Student: The target is an ankyrin repeat domain-containing protein from the Cardinium endosymbiont of Dermatophagoides farinae: MKDNINSVNKDGNTCAHLAVMQLSPTYNPYALKEMLKAYPNDIDLNIKNNEGKAPLDIAKENGDSYVCAIIEEHQKQYPK

The starting nanobody, numbered sequentially, is: EVQLVESGGGLVQAGGSLRLSCVASGIRLSDALVAWYRQPPGNERDWVATIFPELPLYADSVKGRFTVSRDNAKNTLYLQMNSLEPEDTATYYCWDNLRRIWGQGTLVTVSS

A model of the two together, with the target as the first chain:
């Protein structure tokens, strides 16, 4: 189970990448929050997809300051 | 065209079980982040469970009682709900996070 939290799809995206991606500017990042709560030490938010982007990079590109803060706070609490 | 169609809702007594289905078309569930949400009467939609790539994640209120699973051959997401409580009464929806598409919902009513 925990080994799957960092598994990637064909584009190199983890579940965290997909949870941060959006087709619209409005959504609640429930899935991201629950992943971080459930796997606080196991989740690797530094994995880069095939475009060389980590989940935080995607959040910054989207201009989603709320999601950026969630990721940055998690990395501060659980440094790799 | 992407569609998500929920089914399996109904009336059940407290302590009972139901299994919900969400049939997807226009996307492969194995490539998507699709989740179960629920909307209790008069409240906002709340996240229930997600499975992707094969990792189930649950809201605290349903852990140990609900099980999410996926059948890739049928392109169907399931939610097995056990030990149902009146507080589980809600319309249950599938949600495609990437495309921001909801299904039509299926009503679950849990009577005491």
């Amino acid at each position: 189970m925990k080994d799957n939290i960092n598994s990637v799809n064909k584009d190199g995206n983890t579940c965290a990448h997909l949870a941060v991606m959006q087709l619209s500017p409005t959504y609640n990042p429930y899935a991201l929050k629950e992943m971080l709560k459930a796997y606080p030490n196991d989740i690797d938010l530094n994995i880069k997809n095939n475009e060389g982007k980590a989940p935080l990079d995607i959040a910054k590109e989207n201009g989603d300051s709320y999601v950026c803060a969630i990721i940055e706070e998690h990395q501060k609490q659980y440094p790799k | 065209e992407v569609q998500l169609v929920e089914s399996g809702g109904g009336l059940v007594q407290a302590g009972g079980s139901l299994r919900l289905s969400c049939v997807a078309s226009g996307i492969r569930l194995s490539d998507a982040l699709v989740a179960w949400y629920r909307q209790p009467p008069g409240n906002e939609r709340d996240w229930v469970a997600t499975i992707f790539p094969e990792l189930p994640l649950y809201a605290d209120s349903v852990k140990g009682r609900f099980t999410v699973s996926r059948d890739n051959a049928k392109n169907t997401l399931y939610l097995q709900m056990n030990s149902l409580e009146p507080e589980d009464t809600a319309t249950y929806y599938c949600w495609d996070n990437l495309r921001r598409i909801w299904g039509q919902g299926t009503l679950v009513t849990v009577s005491s």

How does it sit?

Tutor: Every structure and binding change here is a computed prediction, unconfirmed by measurement. The nanobody's L33, F52 and L98 cover a hydrophobic patch formed by target C15, L18, A19 and M21. Its L55 and L57 reach target I5, M35 and Y39. In its framework, W47 rests on target Y30 and E34, while D60 and K63 form salt bridges with target K37 and E34, respectively.

Student: What happens with L98F and R99I in CDR3?

Tutor: The variant is predicted to bind more weakly. L98 lay against target L18 and M21, while R99 had no stable partner. Phenylalanine may be too bulky there, but no reliable pose emerges to check.

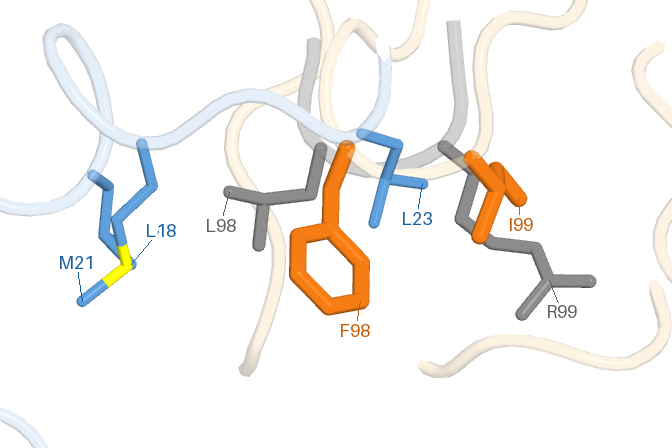
L98F and R99I overlaid on the earlier pose near target L18, M21 and L23, with old side chains gray, new ones orange and target residues blue. Here and below, any dashes link polar atoms that lie close in one sampled model; the discussion ignores those that don't recur across predictions.

Student: And D31Q with L33F in CDR1?

Tutor: This pair is also predicted to bind more weakly. Glutamine cannot keep D31's salt bridge to target K10, and phenylalanine enlarges the side chain facing target L18 and A19. The new placement is uncertain, so either could be responsible.

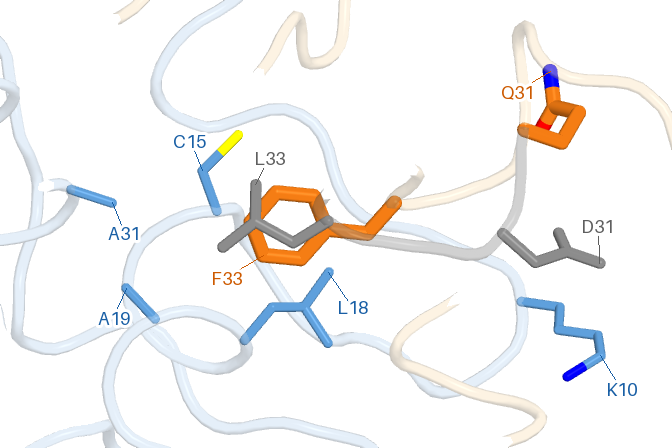
L33F and D31Q near target K10, L18 and A19.

Student: What about L33Y, L55I, P56K and R99H?

Tutor: Together they are predicted to bind more tightly, and become the incumbent. Y33 keeps target L18 and A19 covered, while position 55 shifts from target I5 and Y39 to C15. K56 and H99 find no lasting partners. The binder's E54 and W95 gain target N4 and P25, although L98 loses its contacts and N97 its hydrogen bond. No single mutation can take the credit.

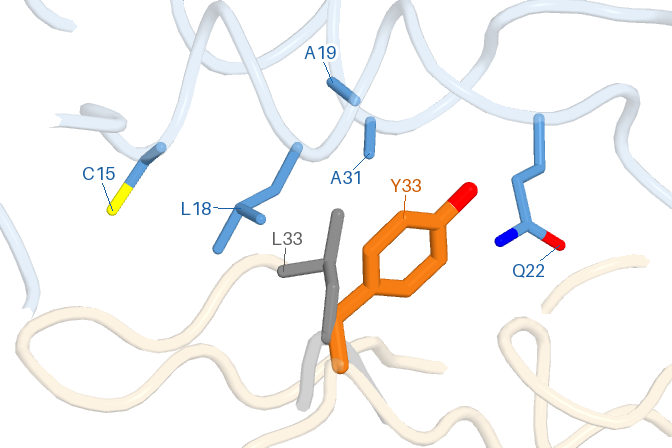
L33Y near target C15, L18 and A19.

Student: Suppose we add F52L, L57V, L98G and R100K?

Tutor: That variant is predicted to bind much more weakly, with no dependable pose. F52 spanned target C15, L18, A19, A31 and M35, and L57 met target A31, E34 and M35. Shrinking both plausibly leaves hydrophobic surface uncovered. L98 and R100 were making little contact.

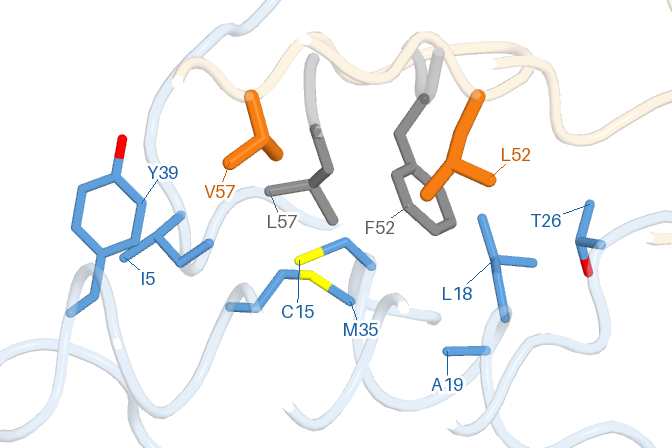
F52L and L57V near target C15, L18, A19 and M35.

Student: How do Y33L, I55T, W95Y and N97S fare?

Tutor: They are predicted to bind far more weakly. The original residues touched target L18 and A19, C15, P25 and Q22, respectively. Every replacement is smaller, suggesting lost packing, though the model cannot place the variant reliably.

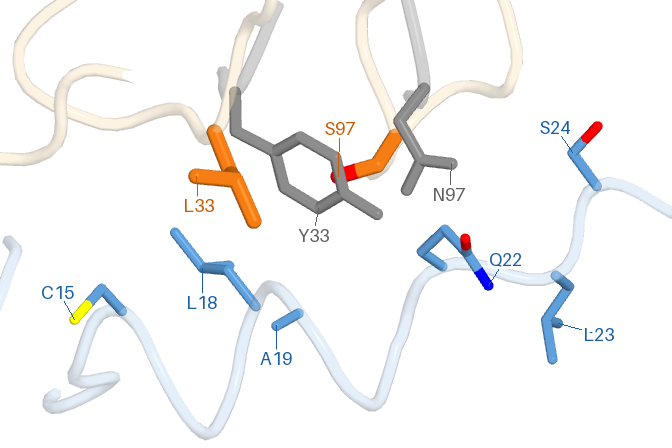
Y33L and N97S near target L18, A19 and Q22.

Student: And Y33D with I55L?

Tutor: Again the variant is predicted to bind much more weakly, and its pose is unresolved. Aspartate would put a charge against the nonpolar target L18 and A19, which is probably costly. Reshaping the side chain beside target C15 could also matter.

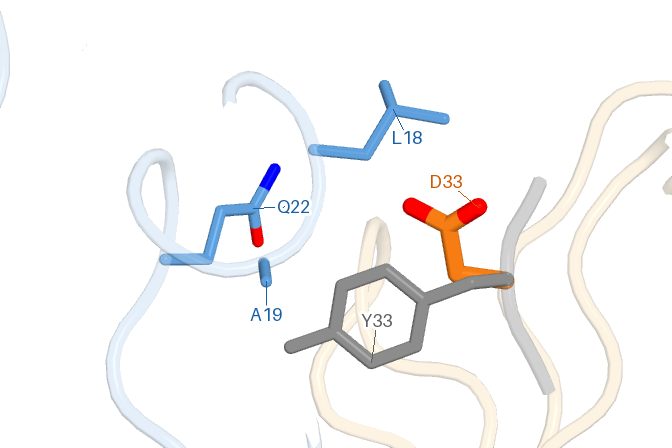
Y33D overlaid on the earlier pose near target L18, A19 and Q22.

Student: What of L29I, E54D, N97Q and R100K?

Tutor: Conservative as they are, they are predicted to bind more weakly. E54 touched target N4 and N97 touched target Q22, while the other two were peripheral. With no trustworthy new pose, the contacts offer no explanation.

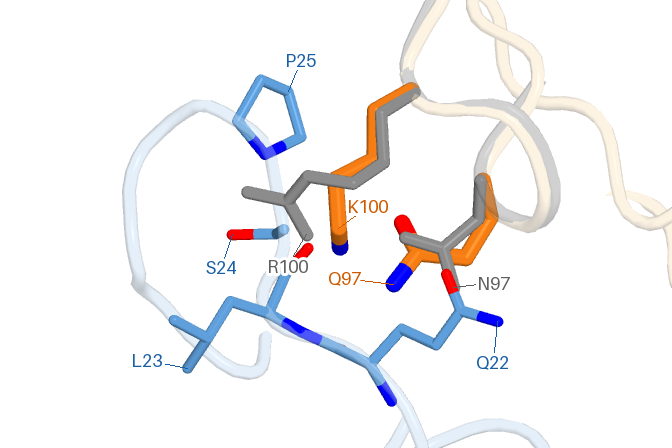
N97Q and R100K overlaid on the earlier pose near target Q22, L23 and S24.

Student: What does D31L do alone?

Tutor: It is predicted to bind far more weakly, leaving no credible pose. D31 has no persistent contact in this incumbent, so the cause is unclear. Aspartate might support the loop's shape or complement the target's K10 from a distance.

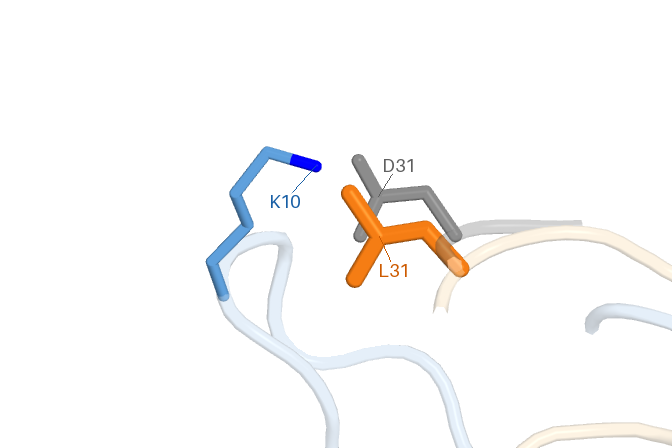
D31L overlaid on the earlier pose near target K10.

Student: And P53K in CDR2?

Tutor: This variant is predicted to bind much more tightly, and becomes the incumbent. Proline had no regular partner, whereas lysine lies against target S7. The binder's Y33 gains target C15, W47 gains target N28, and F52 trades target A31 and M35 for N9. Removing proline's backbone constraint may let the loop settle differently.

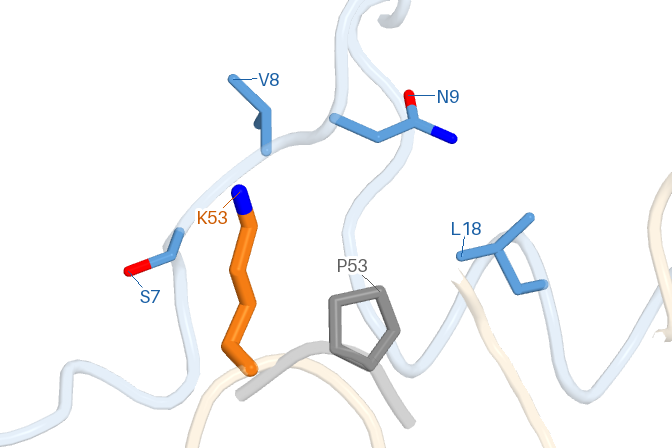
P53K near target S7, V8 and N9.

Student: What does D31L do in this background?

Tutor: Here too it is predicted to bind far more weakly, without a reliable placement. D31 now grazes target N9 and K10, polar neighbors that probably suit aspartate better than leucine.

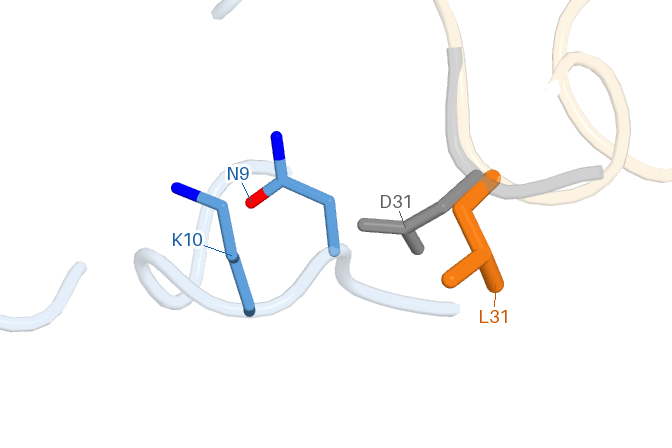
D31L overlaid on the earlier pose near target N9 and K10.

Student: How about E54R and I55Y?

Tutor: The pair is predicted to bind much more weakly. E54 only brushed target D3, so arginine might seem attractive, but I55 fitted against target I5 and C15, where tyrosine may be too large. No convincing pose tests that idea.

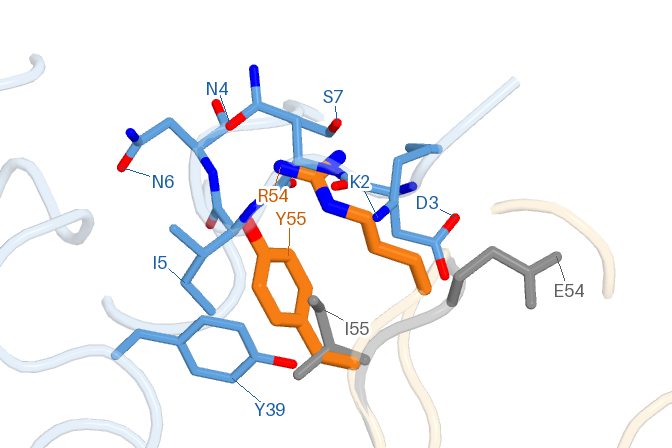
I55Y and E54R overlaid on the earlier pose near target D3, I5 and Y39.

Student: And E54I with N97Q?

Tutor: These are predicted to bind more tightly, giving a new incumbent. I54 packs against target D3, which K53 now also reaches; removing a negative charge beside that aspartate may help. Q97 keeps the hydrogen bond to target L18's backbone that N97 had regained, and extends to target L23. Either mutation could drive the gain.

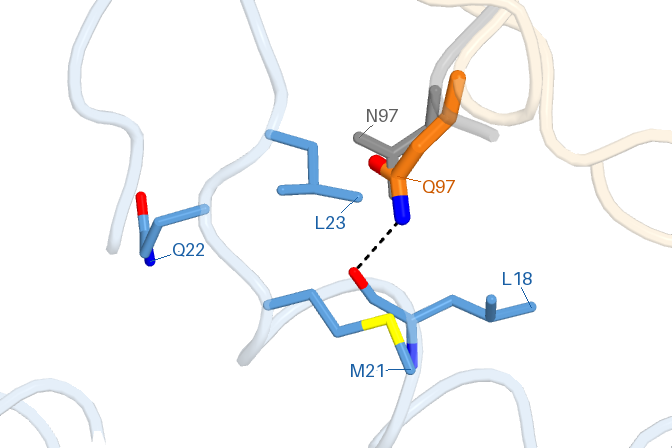
N97Q near target L18, M21 and L23.

Student: What comes of L29I, A32N, Y33L and I54G?

Tutor: The variant is predicted to bind far more weakly. Position 33 keeps target L18 but loses C15 and A19, and I55 also leaves target C15. G54 swaps packing on target D3 for a backbone hydrogen bond, while positions 29 and 32 remain unengaged. Thinner hydrophobic coverage is a likely cause.

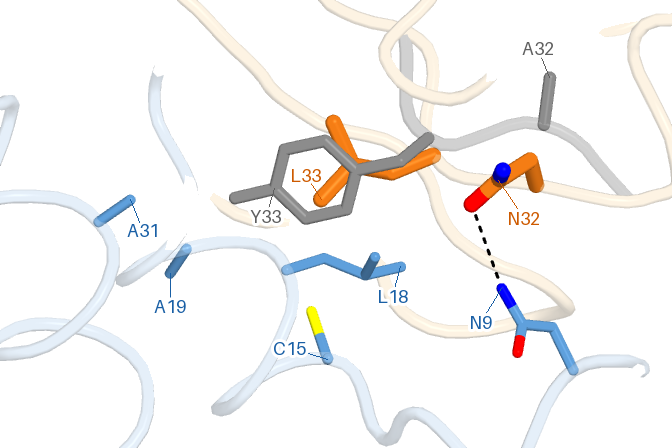
Y33L and A32N near target C15, L18 and A19.

Student: And F52L, I54R, Y58W and R100S?

Tutor: They are predicted to bind much more weakly, with the pose left uncertain. F52 covered target N9, C15 and L18, and I54 met target D3; the other two made only glancing contact. Losing the aromatic ring is a plausible cause, though it is not isolated.

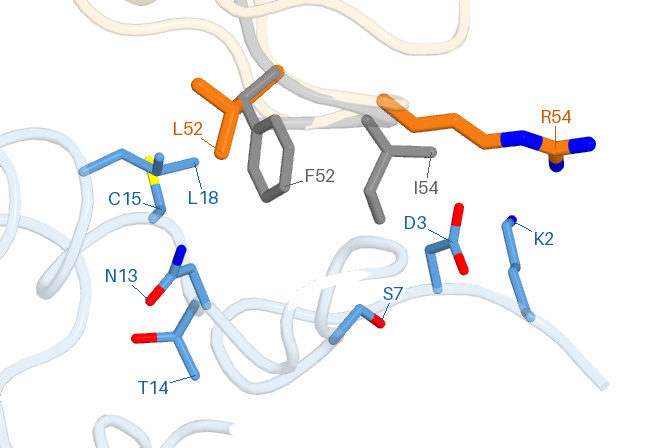
F52L and I54R overlaid on the earlier pose near target D3, C15 and L18.

Student: What about Y33L with K53L?

Tutor: This combination is predicted to bind far more weakly. L53 keeps target S7 and gains V8, but gives up target D3, whose charge suits lysine. Positions 33 and 55 both lose target C15, and W47 loses target N28 and A31. New contacts from D31 and F52 apparently fail to compensate.

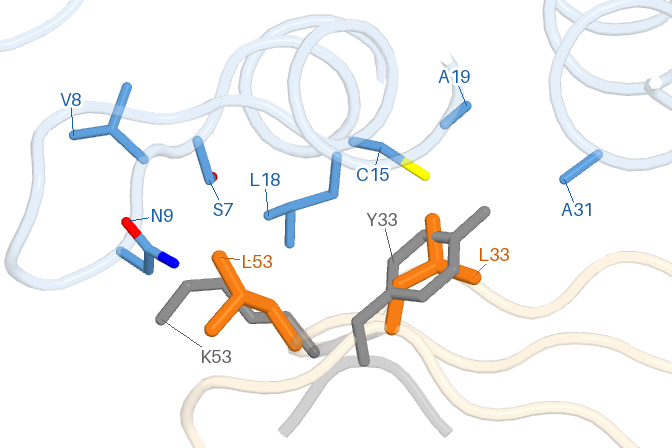
Y33L and K53L near target S7, V8, C15 and L18.

Student: And Y33F, F52W, I54L and Y58F?

Tutor: That variant is predicted to bind much more weakly. W52 spreads onto target S7, V8 and T14, but F33 exchanges target C15 for A31, I55 loses target C15, and W47 loses target N28 and A31. L54 and F58 contact the target much as before. The bigger ring may displace its neighbors.

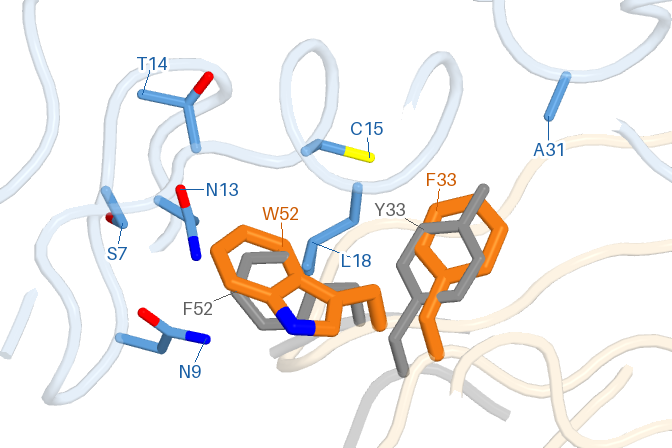
F52W and Y33F near target S7, T14, C15 and L18.

Student: Which design is best overall?

Tutor: The incumbent carrying L33Y, P53K, E54I, L55I, P56K, N97Q and R99H. It is predicted to bind far more tightly than the start, with a confidently modelled interface: EVQLVESGGGLVQAGGSLRLSCVASGIRLSDAYVAWYRQPPGNERDWVATIFKIIKLYADSVKGRFTVSRDNAKNTLYLQMNSLEPEDTATYYCWDQLHRIWGQGTLVTVSS

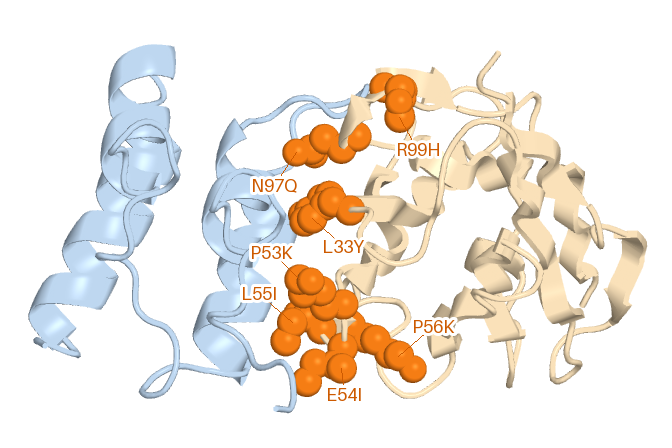
The final complex, with target pale blue, binder pale orange and mutated side chains as orange spheres.

Student: So what does this target want?

Tutor: The predictions favor covering its C15, L18 and A19 with aromatic Y33 and F52, flanked by aliphatic I55 and L57. They favor lysine at binder position 53, near target D3 and S7, the only gain traced to one mutation. I54 on target D3 and Q97 on target L18's backbone are favored as a pair. Framework W47 and the D60 and K63 salt bridges persist, though none was varied.

The predictions disfavor leucine at binder position 31. Less certainly, since these came in combinations, they disfavor shrinking Y33, resizing F52 or enlarging I55. Extra contacts elsewhere do not appear to make up for reduced coverage of target C15.